# Tuning a minibinder against the C1q domain of multimerin-1

The binder covers a surface made mostly of loops on the C1q domain of mouse multimerin-1. Phenylalanine, proline and isoleucine offer nonpolar contact there, while hydroxyl groups, exposed backbone and a few charged side chains offer polar partners.

Target sequence: RYAPMVAFFVSHTHGMTAPGPILFNDLSVNYGASYNPRTGKFRIPYLGVYIFKYTIESFSAHISGFFVVDGVDKLRFESENADNEIHCDRVLTGDALFELNYGQEVWLRLVKGTIPIKYPPVTTFSGYLLYRT

Starting sequence of the 94-residue minibinder: GVTREELLEALQKALDSNTLEDWSEALQKTFIFTQPNEHKKDGKWNYKILRKIFDIVEDIKDNVMDLEESDDEKDKERYRKRIEELQEELKKYM

Here is the predicted structure of the unmutated complex.
């Protein structure tokens, strides 16, 4: 076998009320050891095409943030309740496909809203190397 | 955990200072107090009421943040008015 194993699947269980990097504290898969739970960042180990998926549970009426590559906001996630009378936790999902180079960093930034304390988790982040290029 | 008295102190402090730091602290304490183990000890505030308080405090925090980040005086006045409205609504539960 000559293809490197690069994959991660990480979860957020401890809750988050402040804006900033979403830290995923529960590591199920971290092949290639490229996800750092202390920074919330996945660091690209090989030039290639990568697929990512994220799921964000909201405790809040309004939640928003970004999928970030090298400090540049590439994709937005956002949801807002139109009706104050309804208190339903919502789940947002997104996916991304990017060609990325060695040393680039990918992470999720929360701007508004609260992620609940939840175990087993709903809020997850994952990705893997699809092709080297 | 967070007691009801600690939450009320944080809410009053945030109302007095109206800073992002104090509203963020109040929001965190409200979030903790909404957890099942905390609010079941307080017969005055049920979960439904606590979720309303949480939503109000979070909305205030967001408007204070937007006010601090804005450089448009028209938007700033809109945020200030919204903050005042939300503060009055919050006081109904205190």
């Amino acid at each position: 076998r000559y293809a490197p194993m690069v994959a991660f699947f990480v979860s957020h269980t401890h809750g988050m009320t402040a804006p900033g990097p979403i830290l995923f504290n529960d590591l199920s898969v971290n092949y290639g050891a490229s996800y750092n739970p202390r920074t919330g960042k996945f660091r690209i180990p090989y030039l290639g095409v990568y697929i990512f998926k994220y799921t964000i549970e909201s405790f809040s009426a309004h939640i928003s943030g970004f999928f970030v590559v090298d400090g540049v906001d590439k994709l937005r996630f956002e949801s807002e309740n139109a009706d104050n009378e309804i208190h339903c936790d919502r789940v947002l999902t997104g996916d991304a496909l990017f060609e990325l180079n060695y040393g680039q960093e990918v992470w999720l930034r929360l701007v508004k809203g609260t992620i609940p304390i939840k175990y087993p988790p709903v809020t997850t982040f994952s990705g893997y190397l699809l092709y080297r290029t | 955990g967070v007691t009801r008295e600690e939450l009320l102190e944080a809410l009053q402090k945030a109302l007095d200072s109206n800073t992002l730091e104090d509203w963020s602290e109040a929001l965190q304490k409200t979030f903790i107090f909404t957890q099942p183990n905390e609010h079941k000890k307080d017969g005055k505030w049920n979960y439904k009421i606590l979720r309303k308080i949480f939503d109000i405090v979070e909305d205030i925090k967001d408007n204070v943040m937007d006010l601090e980040e804005s450089d448009d005086e028209k938007d700033k006045e809109r945020y200030r008015k919204r903050i005042e409205e939300l503060q009055e609504e919050l006081k109904k539960y205190m």

All structures and binding effects described here are computed, and would take experiments to confirm.

At the start, Phe31 on binder helix 2 lies against the target's Thr17, Phe59, Thr114, Pro116 and Ile117. From helix 3, Arg51 and Phe54 also meet target Phe59, and Glu58 hydrogen-bonds to target Ser60 and Thr114. Each candidate is made from, and compared with, the best design so far, called the baseline. Substitutions are always in the binder.

## 1. D66W

Asp66, on helix 3, forms a salt bridge with target Lys112. Replacing it with tryptophan reduces predicted binding, so the starting design stays the baseline. The ring only grazes Lys112, and despite some new contacts elsewhere, binder Arg51 loses its salt bridge to target Asp89 and Glu58 its bond to the Thr114 backbone. These polar losses may together explain the result.

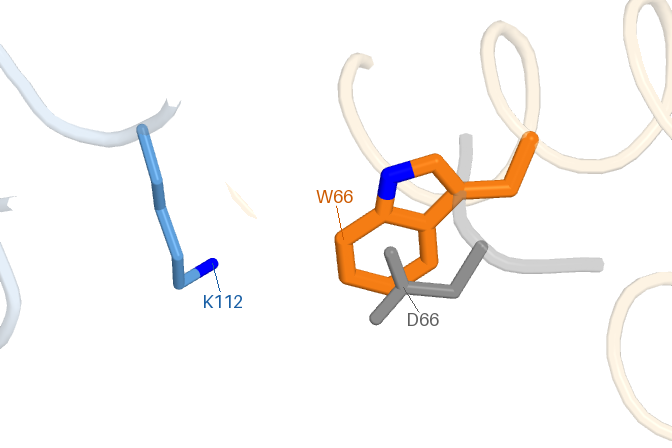
D66W beside target Lys112, with the old side chain gray, the new one orange and the target blue. Here and below, any dashes link polar atoms that lie close in one sampled model; some don't hold up in repeat predictions, and the text doesn't count them.

## 2. R51K

Arg51, on helix 3, hydrogen-bonds to the backbone of target Phe59, rests against Phe59 and His87, and pairs with Asp89. With lysine here, predicted binding is essentially unchanged, and the baseline stands. Lysine keeps the Phe59 interactions but gives up His87 and Asp89, which suggests that Phe59 is the more important partner.

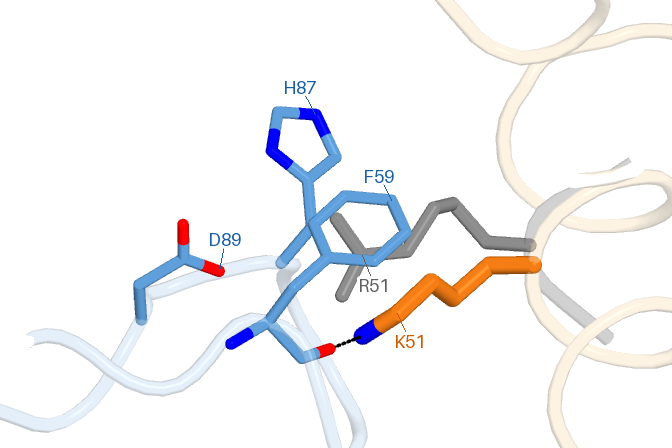
R51K with target Phe59, His87 and Asp89.

## 3. P36E

Pro36, on helix 2, has no lasting contact with the target and becomes glutamate. Predicted binding is greatly improved, making this the new baseline.

Glu36 does not engage the target either, but its neighbors now do: Thr34 meets target Phe59, and Gln35 meets Phe59 and Pro116. Proline cannot donate a helical backbone hydrogen bond, so removing it plausibly lets this stretch settle against the target. The salt bridge from binder Asp66 to Lys112 disappears, so it seems dispensable.

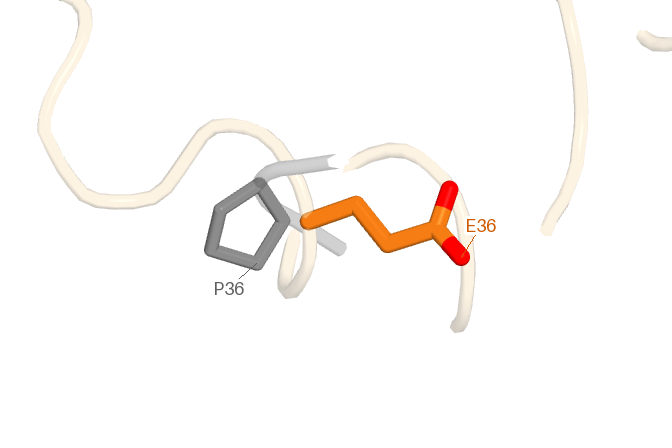
P36E, with no target residue near enough to draw.

## 4. Q35S

Gln35, on helix 2, touches target Phe59, Pro116 and Ile117 and hydrogen-bonds to the Ile117 backbone. Shortening it to serine leaves predicted binding about the same, and glutamine stays. Serine only brushes Phe59 and Ile117, so the glutamine's contacts are unlikely to be the sole source of the gain from P36E.

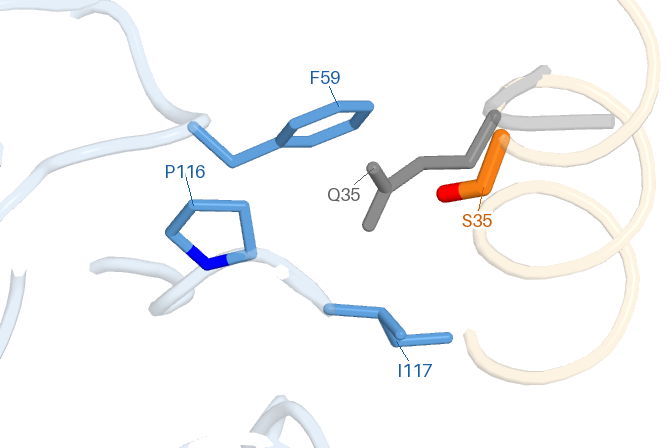
Q35S with target Phe59, Pro116 and Ile117.

## 5. Q28N+K48Y

Gln28, on helix 2, hydrogen-bonds to target Thr17, while Lys48, on helix 3, pairs with target Glu85. Asparagine and tyrosine in their places bring no real change in predicted binding, and neither is kept. The shorter Asn28 hardly reaches Thr17, Tyr48 leans on target Ile86, and binder Asp55 gains a hydrogen bond to His87. Losses and gains may cancel.

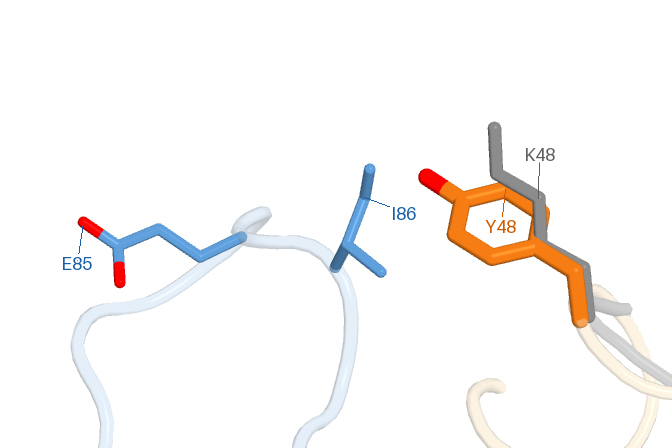
K48Y with target Glu85 and Ile86.

## 6. R51K

Lysine replaces Arg51 again, now in the baseline carrying Glu36, where the arginine touches target Phe59 and His87 and bonds to the Phe59 backbone. Predicted binding holds level, and arginine remains. Lysine loses His87 but preserves the Phe59 interactions, apparently because it too has a long chain ending in a hydrogen-bond donor.

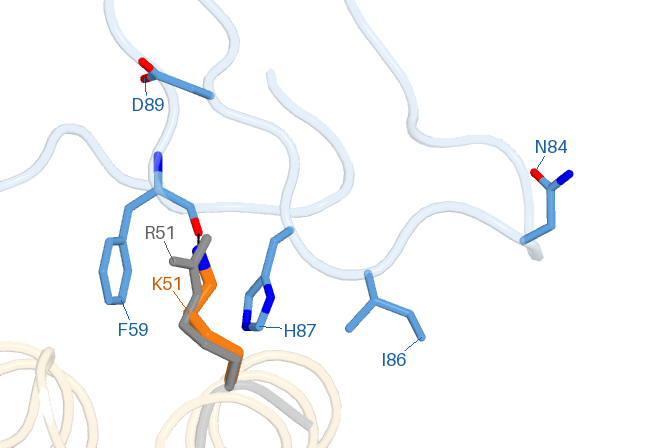
R51K with target Phe59, Asn84, Ile86, His87 and Asp89.

## 7. Q35V+R51H

Gln35 and Arg51 bond to the target backbone at Ile117 and Phe59, respectively. When they become valine and histidine, predicted binding is reduced, and the pair is dropped. Both still touch Phe59, and His51 hydrogen-bonds to target His87, but the backbone bonds are gone, as is the salt bridge from binder Asp62 to Lys112. Since serine is tolerated at 35, histidine's short reach or valine's poor fit to a helix may be responsible; this candidate cannot separate them.

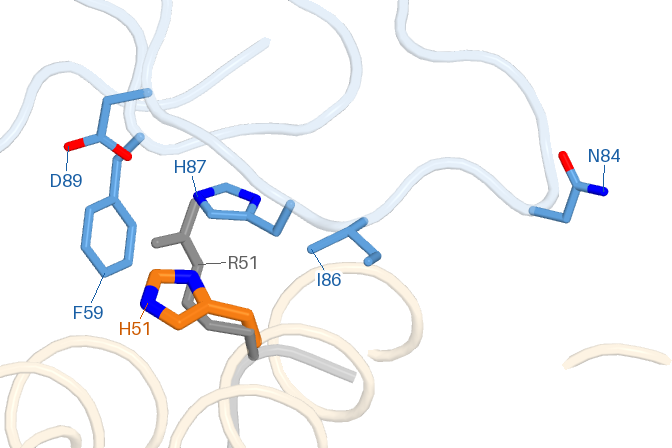
R51H with target Phe59, Asn84, Ile86, His87 and Asp89.

## 8. K61R

Lys61, on helix 3, only skims target Thr17 and Pro19. Arginine here improves predicted binding and joins the baseline. It forms a hydrogen bond to the Thr17 backbone while the other contacts stay as they were. The charge is the same, so the likely advantage is the longer reach of arginine's hydrogen-bond donors.

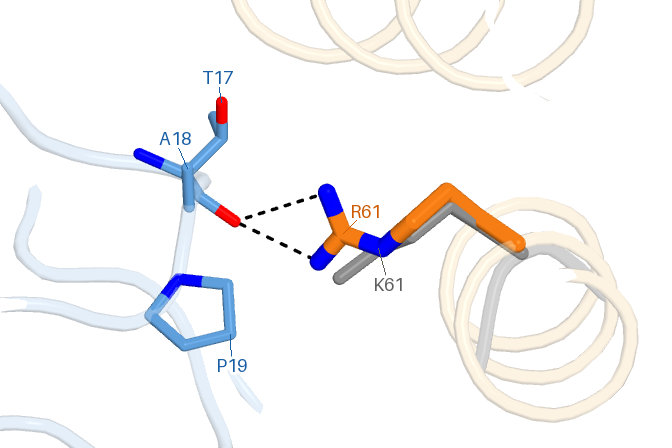
K61R with target Thr17, Ala18 and Pro19.

## 9. F31L+H39D

Phe31, which spans target Gly15, Thr17, Phe59, Thr114, Pro116 and Ile117, becomes leucine. His39, a loop residue without a regular target partner, becomes aspartate. The result is a slight improvement in predicted binding, and both are carried forward.

Leu31 covers only Phe59, Thr114 and Ile117, and binder Gln28 loses its bond to Thr17. Asp39 also lacks a partner. The contacts do not explain the gain, and neither substitution can be credited alone.

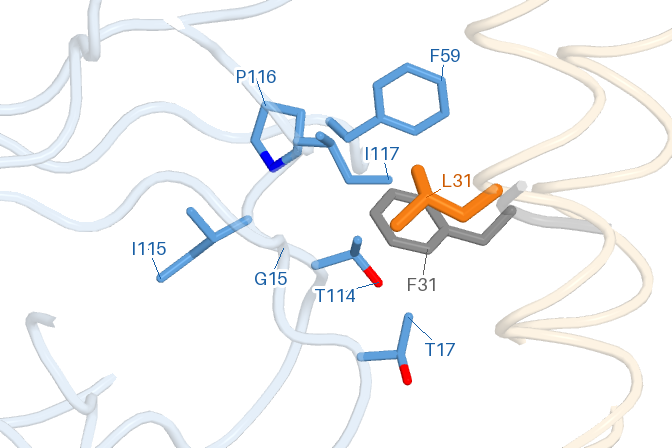
F31L amid target residues including Thr17, Phe59, Thr114 and Ile117.

## 10. L31I

Leu31, lying against target Phe59, Thr114 and Ile117, changes to its isomer isoleucine. Predicted binding is reduced, so leucine stays. Ile31 reaches only Phe59, and binder Gln35 loses its packing with Pro116 and Ile117. Isoleucine branches next to the backbone, which probably puts its bulk where it fits this patch less well.

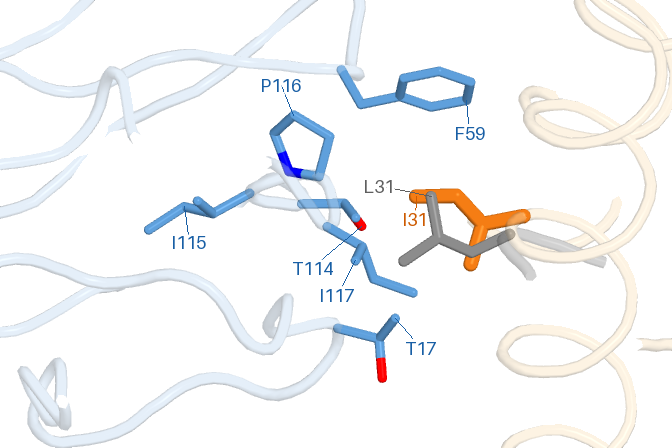
L31I amid target residues including Phe59, Thr114, Pro116 and Ile117.

## 11. Q35W

Tryptophan replaces Gln35, which contacts target Phe59, Pro116 and Ile117. Predicted binding is about unchanged, and the baseline holds. The ring lies against target Ile117 and Tyr119, binder Ile32 also reaches Ile117, and Lys48 pairs with Glu85. These additions may offset the lost glutamine contacts, including its backbone hydrogen bond.

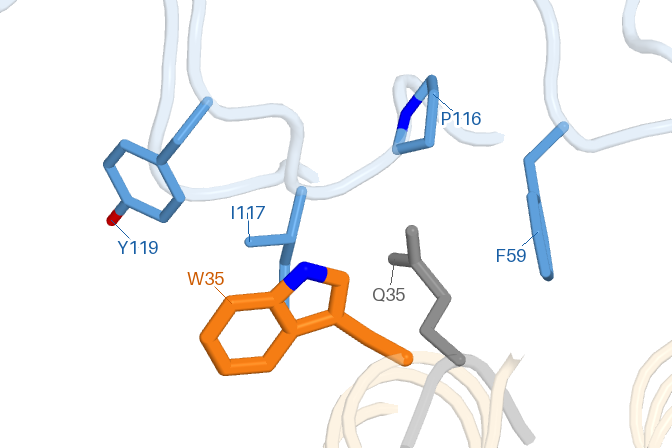
Q35W with target Phe59, Pro116, Ile117 and Tyr119.

## 12. I56M+R80Q

Ile56 on helix 3 and Arg80 on helix 4, neither in sustained contact with the target, become methionine and glutamine. The pair makes no appreciable difference to predicted binding and is not adopted. The new side chains also stay off the interface, which is consistent with the neutral result.

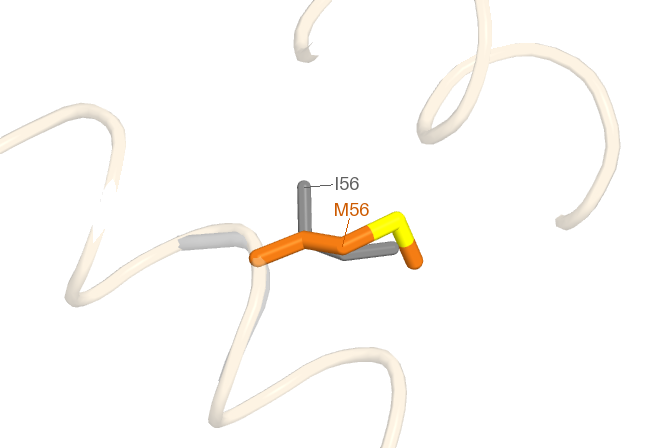
I56M, with no target residue close enough to show.

## 13. Q35W+R61L

Gln35 and Arg61 bond to the target backbone at Ile117 and Thr17, respectively. With tryptophan and leucine in their places, predicted binding is sharply reduced, and the candidate is discarded.

Trp35 touches Ile117, but Leu61 has no stable contact. Binder Thr34 also leaves Phe59, Met65 leaves Pro19, and Glu58 loses its bond to the Thr114 backbone. Because Q35W alone is neutral, the loss points to R61L, alone or in combination, plausibly because leucine's side chain cannot hydrogen-bond.

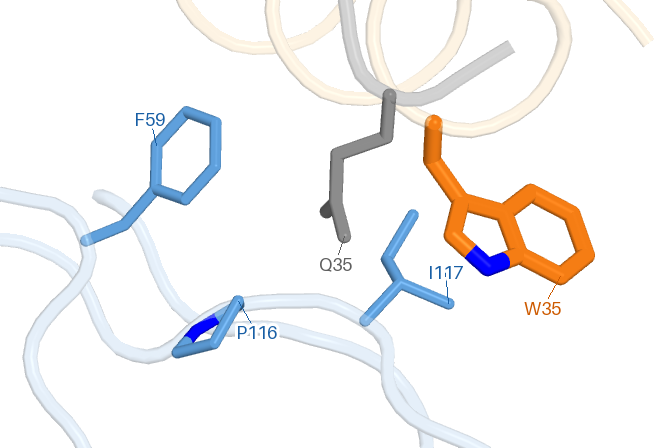
Q35W with target Phe59, Pro116 and Ile117.

## 14. Q35F

Phenylalanine takes the place of Gln35 beside target Phe59, Pro116 and Ile117. A slight reduction in predicted binding follows, and glutamine is retained. Like tryptophan, the ring meets Ile117 and Tyr119 without a backbone bond. Unlike Q35W alone, it also costs binder Thr34 its contact with Phe59, which may account for the difference.

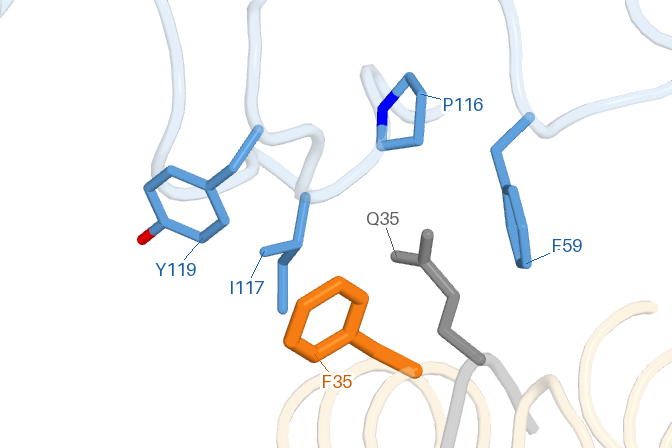
Q35F with target Phe59, Pro116, Ile117 and Tyr119.

## 15. Q28L

Gln28, now in only marginal contact with target Thr17, becomes leucine. Predicted binding is probably reduced, and the baseline is kept. Leu28 is just as marginal, while binder Leu31 loses contact with Ile117. Any cost may therefore be indirect.

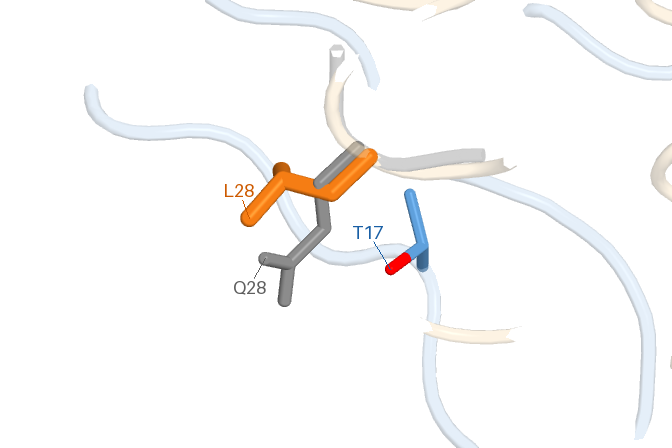
Q28L with target Thr17.

## 16. Q35Y

Gln35, with its contacts to target Phe59, Pro116 and Ile117, is exchanged for tyrosine. This reduces predicted binding and is not kept. The ring meets Ile117 and Tyr119, but binder Thr34 loses Phe59, Glu58 loses its bond to the Thr114 backbone, and Asp55 comes near the like-charged target Glu85. These wider disturbances may be why tyrosine fares worse than phenylalanine or tryptophan alone.

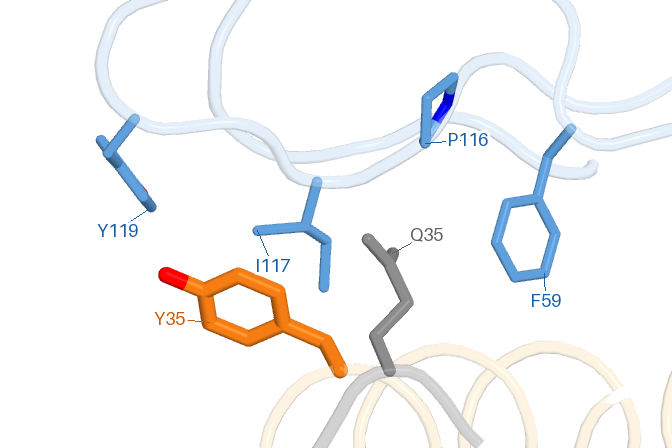
Q35Y with target Phe59, Pro116, Ile117 and Tyr119.

## The resulting design

The best design is candidate 9, which carries F31L+P36E+H39D+K61R. Its predicted binding is greatly improved over the start, and its interface is modelled with confidence.

Final sequence: GVTREELLEALQKALDSNTLEDWSEALQKTLIFTQENEDKKDGKWNYKILRKIFDIVEDIRDNVMDLEESDDEKDKERYRKRIEELQEELKKYM

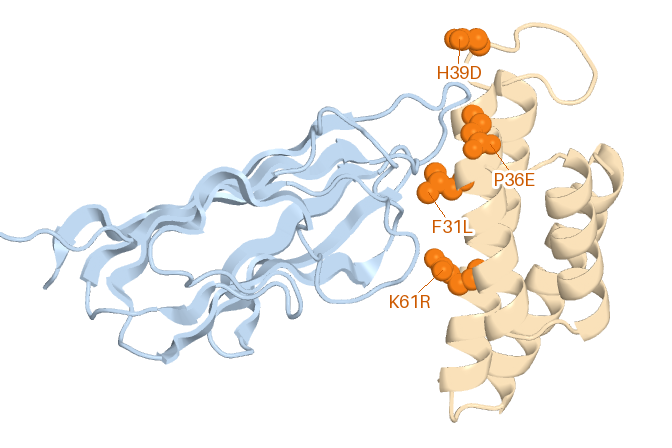
The final complex, with the target pale blue, the binder pale orange and side chains that differ from the start as orange spheres.

## What this target wants from a binder

The predictions favor nonpolar cover over target Phe59, Thr114 and Ile117, supplied by binder Leu31, Thr34, Gln35 and Phe54. Shape matters at 31, where leucine is preferred to isoleucine. Position 35 accepts glutamine, serine or tryptophan, while phenylalanine is slightly disfavored and tyrosine more so. The largest predicted gain comes from replacing the neighboring helical proline with glutamate, although position 36 is not itself a contact.

Around this patch, the predictions favor long hydrogen-bond donors that reach the target's loop backbone: arginine at 61 for Thr17, and arginine or lysine at 51 for Phe59. Binder Glu58 bonds to Ser60 and Thr114, Asp62 pairs with Lys112, and Leu27 and Met65 cover Thr17 and Pro19, though no candidate varies these positions, or 34 and 54. The models argue against proline at 36, tryptophan at 66, probably leucine at 28, and the pairs Q35V+R51H and Q35W+R61L, which both remove hydrogen bonds to the target backbone.